# Substitutions in a minibinder directed at an Hpt domain

The target was an Hpt (histidine phosphotransfer) domain-containing protein from *Fundidesulfovibrio*, possibly a single domain of the full protein. Its binding site was a largely helical surface with a short stretch of loop.

Target sequence: MGMTDAREDLAEAIREHFISALGLGESAARSLVGTSRVALRRSMTALGEAMNQGDRASTAFWAHNVKGNLLNTGLMELAGLALAIERAAEDASARLPMDTLDRLARELSRFLA

Starting binder, 75 residues: MMEKLIKEFAKKIEKAIKRDEFWLLDLLLQMLKILEQLAEQSNGSEEDEERFKKLFDRFEKHIDEMIKEEEEMDQ

The site included the target's hydrophobic Phe18, Leu22, Leu71 and Met76, polar Ser31, Thr35 and Asn72, and basic Arg42 and Lys67. The binder faced it with its second and third helices. All structures and binding effects were computed and would need experiments to confirm them. Each candidate was made from, and compared with, the best design to that point, called the working design.

## Candidate 1: p.Phe59Met

The predicted effect of p.Phe59Met was neutral. In the binder's third helix, Phe59 had rested against target Leu22 and Leu24, whereas the slimmer methionine only grazed Leu22. Binder Leu55 picked up contact with target Leu24, perhaps compensating. The starting sequence remained the working design.

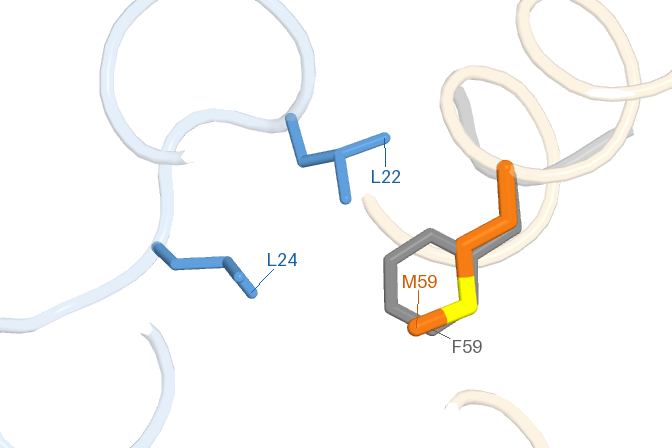
The p.Phe59Met site near target Leu22 and Leu24, with the old side chain gray, the new one orange and target residues blue. Here and below, any dashes link polar atoms that lie close in one sampled model; the discussion ignores those that don't recur across predictions.

## Candidate 2: p.Glu70Asn

The calculation favored p.Glu70Asn. This third-helix position exchanged a salt bridge to target Lys67 for a hydrogen bond and stayed against target Leu71. A neutral amide could evidently partner the lysine, although the contacts did not explain its advantage. Asn70 entered the working design.

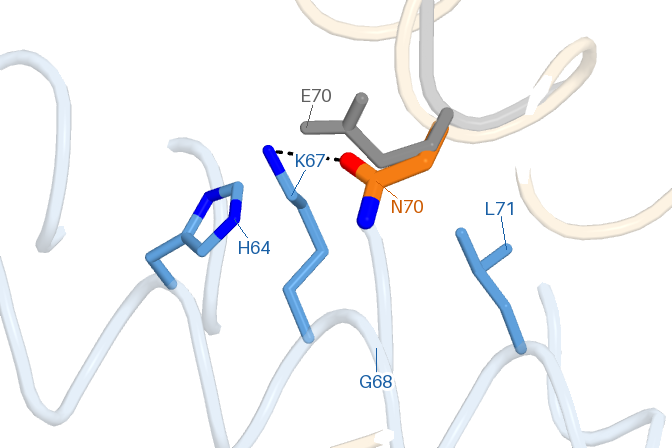
The p.Glu70Asn site with target His64, Lys67, Gly68 and Leu71.

## Candidate 3: p.Asp20Ser and p.Gln30Asn

Together, p.Asp20Ser and p.Gln30Asn made little predicted difference. Binder loop position 20 only brushed target Phe61 with either side chain. In the second helix, Asn30 preserved the glutamine's hydrogen bonds to target Ser31 and Thr35 and its packing against Leu32, while also bonding to the Ser31 backbone. The shorter amide apparently did much the same job. Neither substitution was kept.

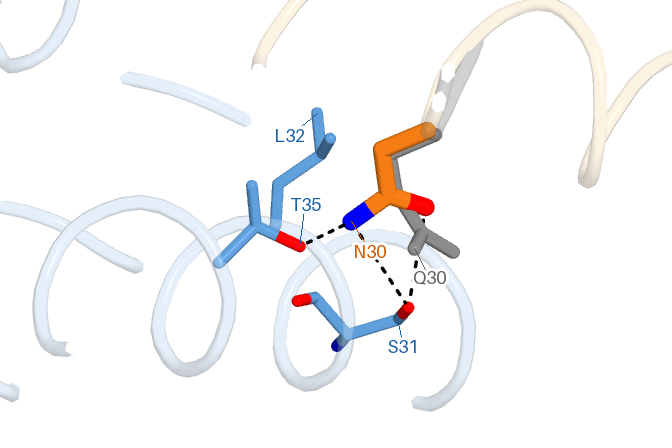
The p.Gln30Asn site with target Ser31, Leu32 and Thr35.

## Candidate 4: p.Asp26Arg and p.Leu55Met

The combination of p.Asp26Arg and p.Leu55Met was disfavored by the calculation. Asp26, in the binder's second helix, had formed a salt bridge with target Arg42; arginine put a like charge there instead. In the third helix, Met55 lay more firmly against target Leu24 than leucine had, and binder Phe22 shifted from target Phe61 to Asn65. Charge repulsion was a plausible cause, though it was not isolated. The pair was discarded.

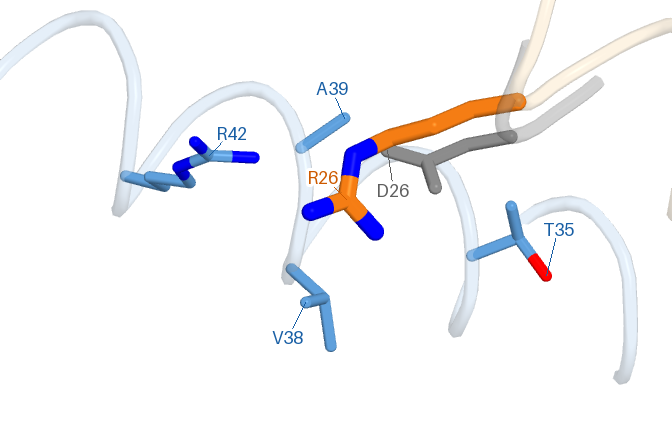
The p.Asp26Arg site with target Thr35, Val38, Ala39 and Arg42.

## Candidate 5: p.Glu69Leu and p.Asp74Ser

With p.Glu69Leu and p.Asp74Ser, the predicted effect was positive. Near the end of the binder's third helix, Glu69 had scarcely reached target Leu71 and Met76, while leucine settled against both, as suited their nonpolar side chains. Ser74 replaced a salt bridge to target Lys67 with a hydrogen bond and lost a backbone hydrogen bond with target Arg87, but it also removed a negative charge from beside target Glu86. Better packing, reduced repulsion or both may have helped. Both substitutions were carried forward.

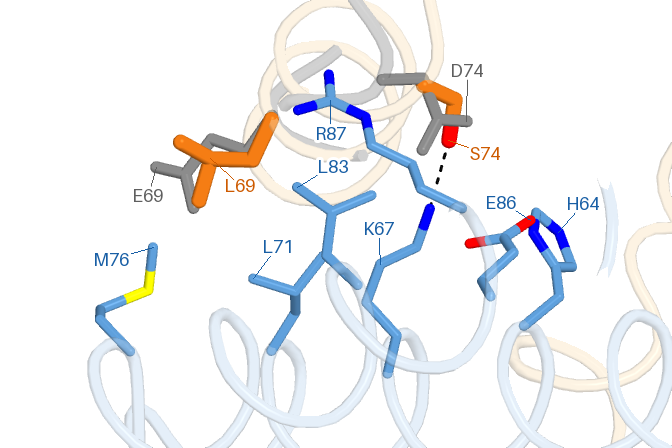
The p.Glu69Leu and p.Asp74Ser sites with target Lys67, Leu71, Met76, Glu86 and Arg87.

## Candidate 6: p.Phe22Leu, p.Leu24Ala, p.Phe59Asp and p.Asn70Thr

The set p.Phe22Leu, p.Leu24Ala, p.Phe59Asp and p.Asn70Thr was strongly disfavored, and the binder could not be placed reliably. Previously, its Phe22 and Leu24, in the second helix, had lightly touched target Asn65 and Asn72, respectively, and its Asn70 had lain against target Leu71. Putting aspartate where Phe59 had met two target leucines was chemically unpromising, but no single cause could be assigned. The working design was unchanged.

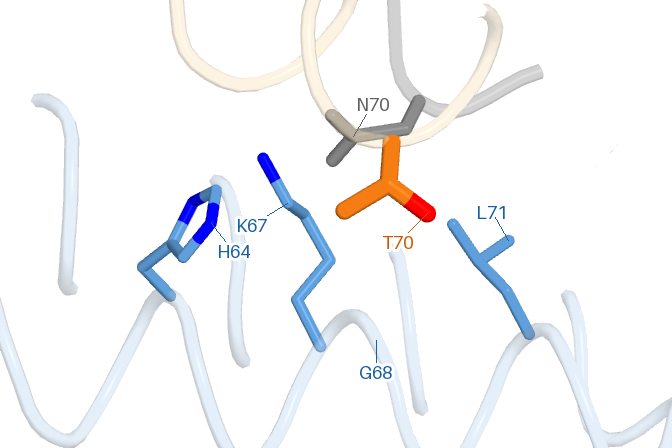
The p.Asn70Thr site with target His64, Lys67, Gly68 and Leu71.

## Candidate 7: p.Phe22Gly and p.Asn70Arg

Combining p.Phe22Gly with p.Asn70Arg had a large negative predicted effect. No dependable arrangement of the complex emerged, so new contacts could not be read. Glycine may have destabilized the binder's second helix, and arginine may have been repelled by target Lys67. Neither was retained.

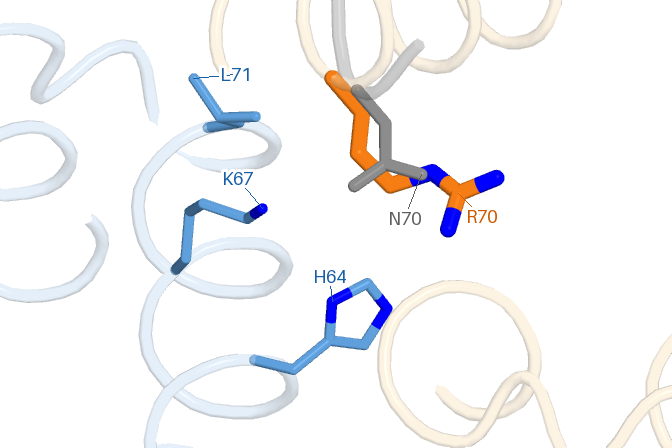
The p.Asn70Arg site with target His64, Lys67 and Leu71.

## Candidate 8: p.Asp26Tyr and p.Gln30Asn

The calculation was indifferent to p.Asp26Tyr with p.Gln30Asn. Binder Tyr26 gave up the salt bridge to target Arg42 but lay against target Thr35 as well as Ala39. Asn30 kept its hydrogen bond to target Thr35, though not to Ser31. The salt bridge thus seemed dispensable, perhaps because the ring's packing offset its loss. The working design stood.

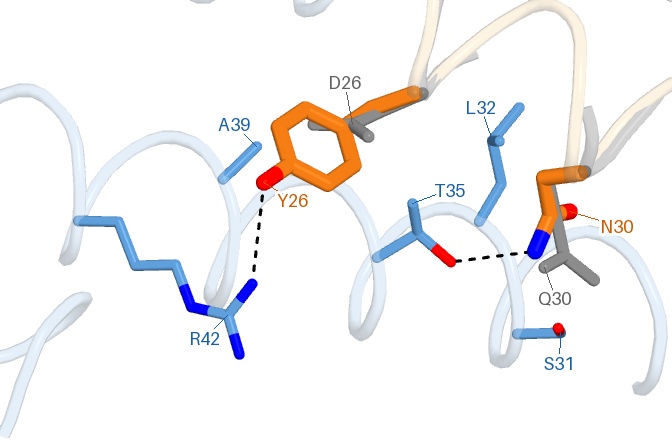
The p.Asp26Tyr and p.Gln30Asn sites with target Ser31, Leu32, Thr35, Ala39 and Arg42.

## Candidate 9: p.His62Thr

The substitution p.His62Thr was disfavored by the calculation. Like histidine, threonine at this third-helix position touched target Leu22, and it added a hydrogen bond to the backbone of target Ala21. Binder Arg58 also gained a hydrogen bond, to the target's Ser20 backbone, while binder Ile34 lost contact with target Leu32. The smaller side chain may have covered this hydrophobic surface less well, a loss the new bonds did not repay. His62 stayed.

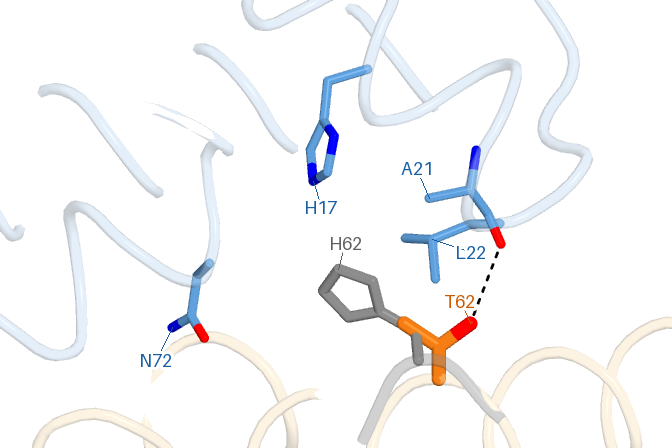
The p.His62Thr site with target His17, Ala21, Leu22 and Asn72.

## Candidate 10: p.Asp20Gly, p.Gln30Lys, p.Met66Gln and p.Asn70Asp

For p.Asp20Gly, p.Gln30Lys, p.Met66Gln and p.Asn70Asp together, the predicted effect was strongly negative. Binder Gly20 made only glancing contact with target Phe61, and Lys30 lost the glutamine's hydrogen bond to target Thr35. In the third helix, Gln66 bonded to the backbone of target Asn72, and Asp70 formed a salt bridge with target Lys67. However, both positions left target Leu71, and binder Leu69 left target Met76. This combined loss of packing may have outweighed the polar gains. All four were dropped.

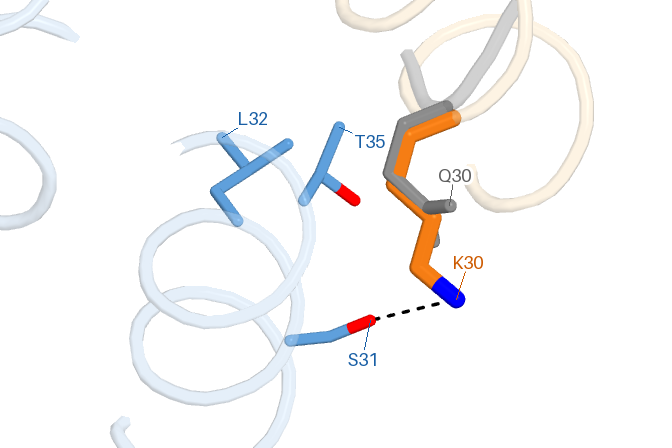
The p.Gln30Lys site with target Ser31, Leu32 and Thr35.

## Candidate 11: p.Arg58Tyr and p.Phe59Trp

The calculation strongly disfavored p.Arg58Tyr with p.Phe59Trp. Both third-helix positions kept their packing around target Leu22, Gly23 and Leu24. Tyr58 added hydrogen bonds to the backbone of target Ser20 and Ala21, and Trp59 to that of Leu22, while binder Ile34 parted from target Leu32. These contacts did not account for so large a penalty, although two bulky neighbors might have been hard to accommodate. The pair was not adopted.

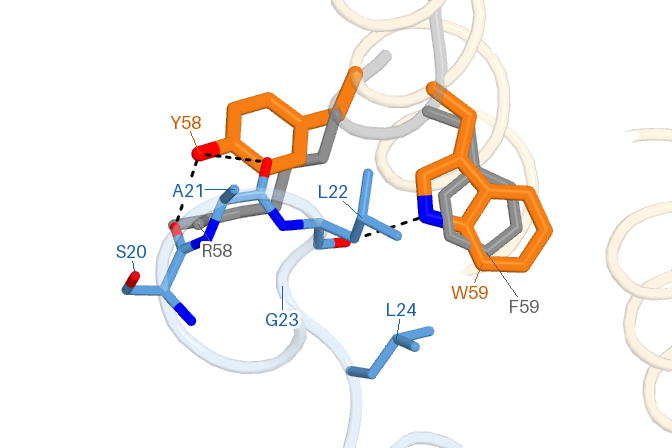
The p.Arg58Tyr and p.Phe59Trp sites with target Ser20 through Leu24.

## Candidate 12: p.Phe59Met and p.His62Phe

The calculation strongly favored p.Phe59Met with p.His62Phe. Whereas binder His62 had packed against target Leu22 alone, phenylalanine also reached target Phe18, Ala21 and Asn72. Met59 again made only light contact with Leu22. Because p.Phe59Met alone had been neutral in the starting design, the gain probably came from the nonpolar ring at position 62 fitting this largely hydrophobic patch, though the methionine might have made room for it. Both joined the working design.

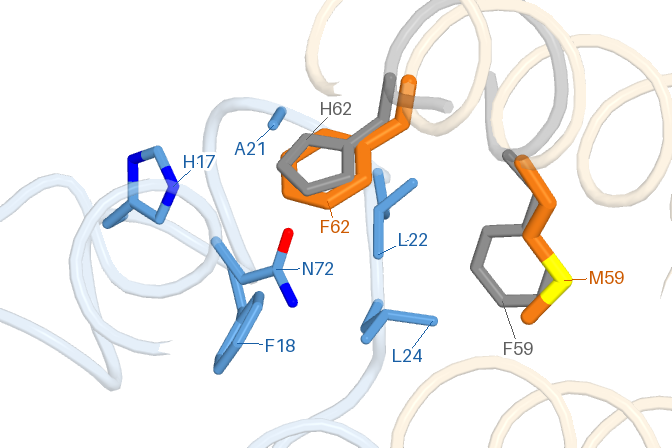
The p.Phe59Met and p.His62Phe sites with target Phe18, Ala21, Leu22, Leu24 and Asn72.

## Candidate 13: p.Lys12Arg and p.Met66Gln

Introducing p.Lys12Arg and p.Met66Gln left the prediction essentially level. Position 12, in the binder's first helix, had no persistent target contact either way. Position 66 moved from target Leu71 to Asn72, a reasonable neighbor for an amide. This tolerance suggested that Gln66 alone did not explain the result of candidate 10. Neither substitution was carried forward.

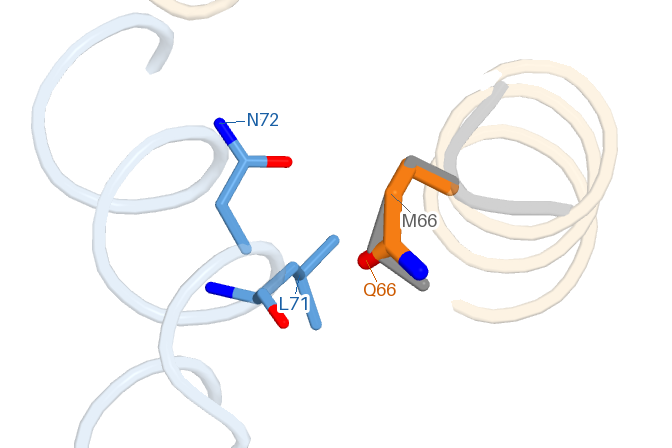
The p.Met66Gln site with target Leu71 and Asn72.

## Candidate 14: p.Trp23Glu and p.Phe62Met

A strongly negative predicted effect followed p.Trp23Glu and p.Phe62Met. In the binder's second helix, Trp23 had covered target Asn65, Gly68 and Asn72. Glutamate kept the backbone hydrogen bond with Asn72 but no longer packed against it. Met62 likewise lost Asn72, while retaining target Phe18, Ala21 and Leu22 and adding His17. Flexible chains probably replaced the broad, rigid rings poorly, though their separate costs were unknown. Both aromatic residues stayed.

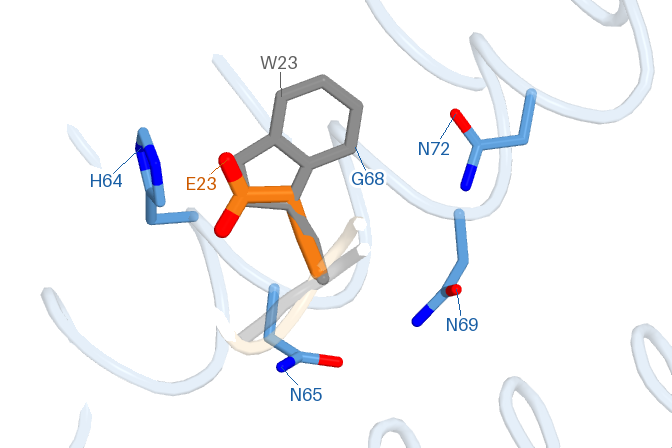
The p.Trp23Glu site with target Asn65, Gly68, Asn69 and Asn72.

## Candidate 15: p.Phe22Glu, p.Phe62Lys, p.Met66Arg and p.Leu69Ile

The group p.Phe22Glu, p.Phe62Lys, p.Met66Arg and p.Leu69Ile was heavily disfavored by the calculation, which gave no trustworthy binding geometry. Charged residues had replaced the binder side chains resting on target Phe61, the Phe18–Leu22 patch and Leu71. The cost of burying charge offered a likely explanation, while the effect of the conservative isoleucine could not be separated. The working design was retained.

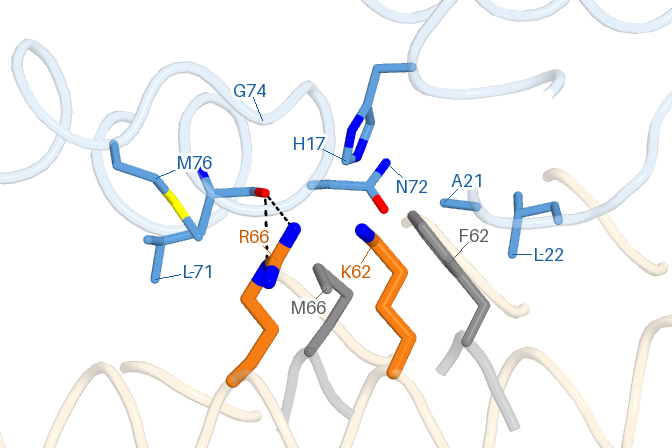
The p.Phe62Lys and p.Met66Arg sites with target Ala21, Leu22, Leu71 and Asn72.

## Candidate 16: p.Lys15Glu, p.Leu29Tyr, p.Gln37Glu and p.Asn70Glu

Taken together, p.Lys15Glu, p.Leu29Tyr, p.Gln37Glu and p.Asn70Glu had a positive predicted effect. Binder position 15, in the first helix, and positions 29 and 37, in the second, made no lasting target contact before or after. Glu70 restored the salt bridge to target Lys67, kept Leu71 and added packing against His64, while binder Phe62 gained target His17. Since replacing Glu70 had been favored in candidate 2, its return could not simply be credited; its value may have depended on the other substitutions. All four were kept.

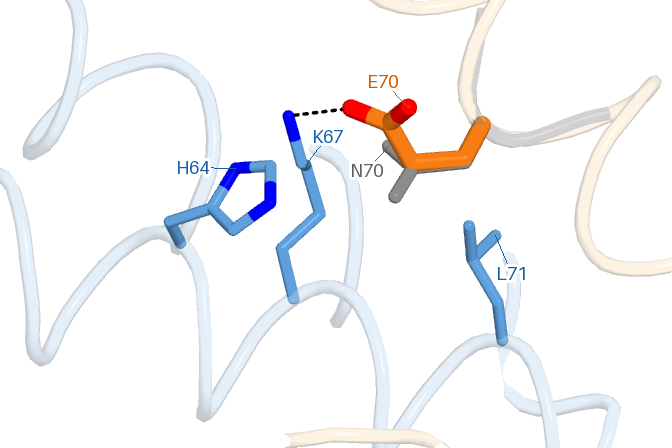
The p.Asn70Glu site with target His64, Lys67 and Leu71.

## The resulting design

Candidate 16 was the best overall, strongly favored over the starting design and with a confidently predicted interface. It carried p.Lys15Glu, p.Leu29Tyr, p.Gln37Glu, p.Phe59Met, p.His62Phe, p.Glu69Leu and p.Asp74Ser, with position 70 back at glutamate.

Final sequence: MMEKLIKEFAKKIEEAIKRDEFWLLDLLYQMLKILEELAEQSNGSEEDEERFKKLFDRMEKFIDEMIKLEEEMSQ

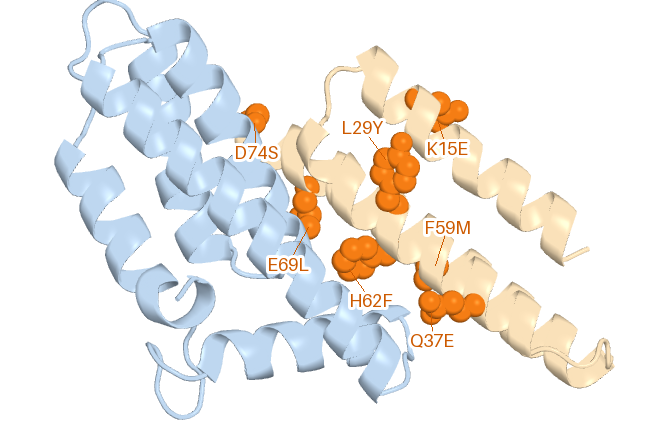
The final complex, with the target pale blue, the binder pale orange and side chains differing from the start as orange spheres.

## What the predictions favored at this target

The predictions favored aromatic and hydrophobic packing supported by polar contacts. The clearest preference was for phenylalanine at binder position 62, against target Phe18, Ala21 and Leu22. The best design also placed Trp23 over target Asn65, Gly68 and Asn72, Phe22 against target Phe61, and Leu69 against target Met76. Its Met73, never varied, lay against target Leu71, Ala79 and Leu83.

Among the binder's polar positions, an amide at 30 suited target Ser31 and Thr35. Target Lys67 was well partnered by asparagine or glutamate at 70, depending on context, and by serine at 74. Binder position 26 tolerated aspartate or tyrosine, 59 phenylalanine or methionine, and 66 methionine or glutamine.

The features to avoid, mostly inferred from combined substitutions, were positive charge facing target Arg42 or Lys67, charge on the hydrophobic patches, loss of the rings at binder positions 22, 23 and 62, and paired bulky aromatics at 58 and 59. Additional hydrogen bonds alone were a poor guide to predicted binding.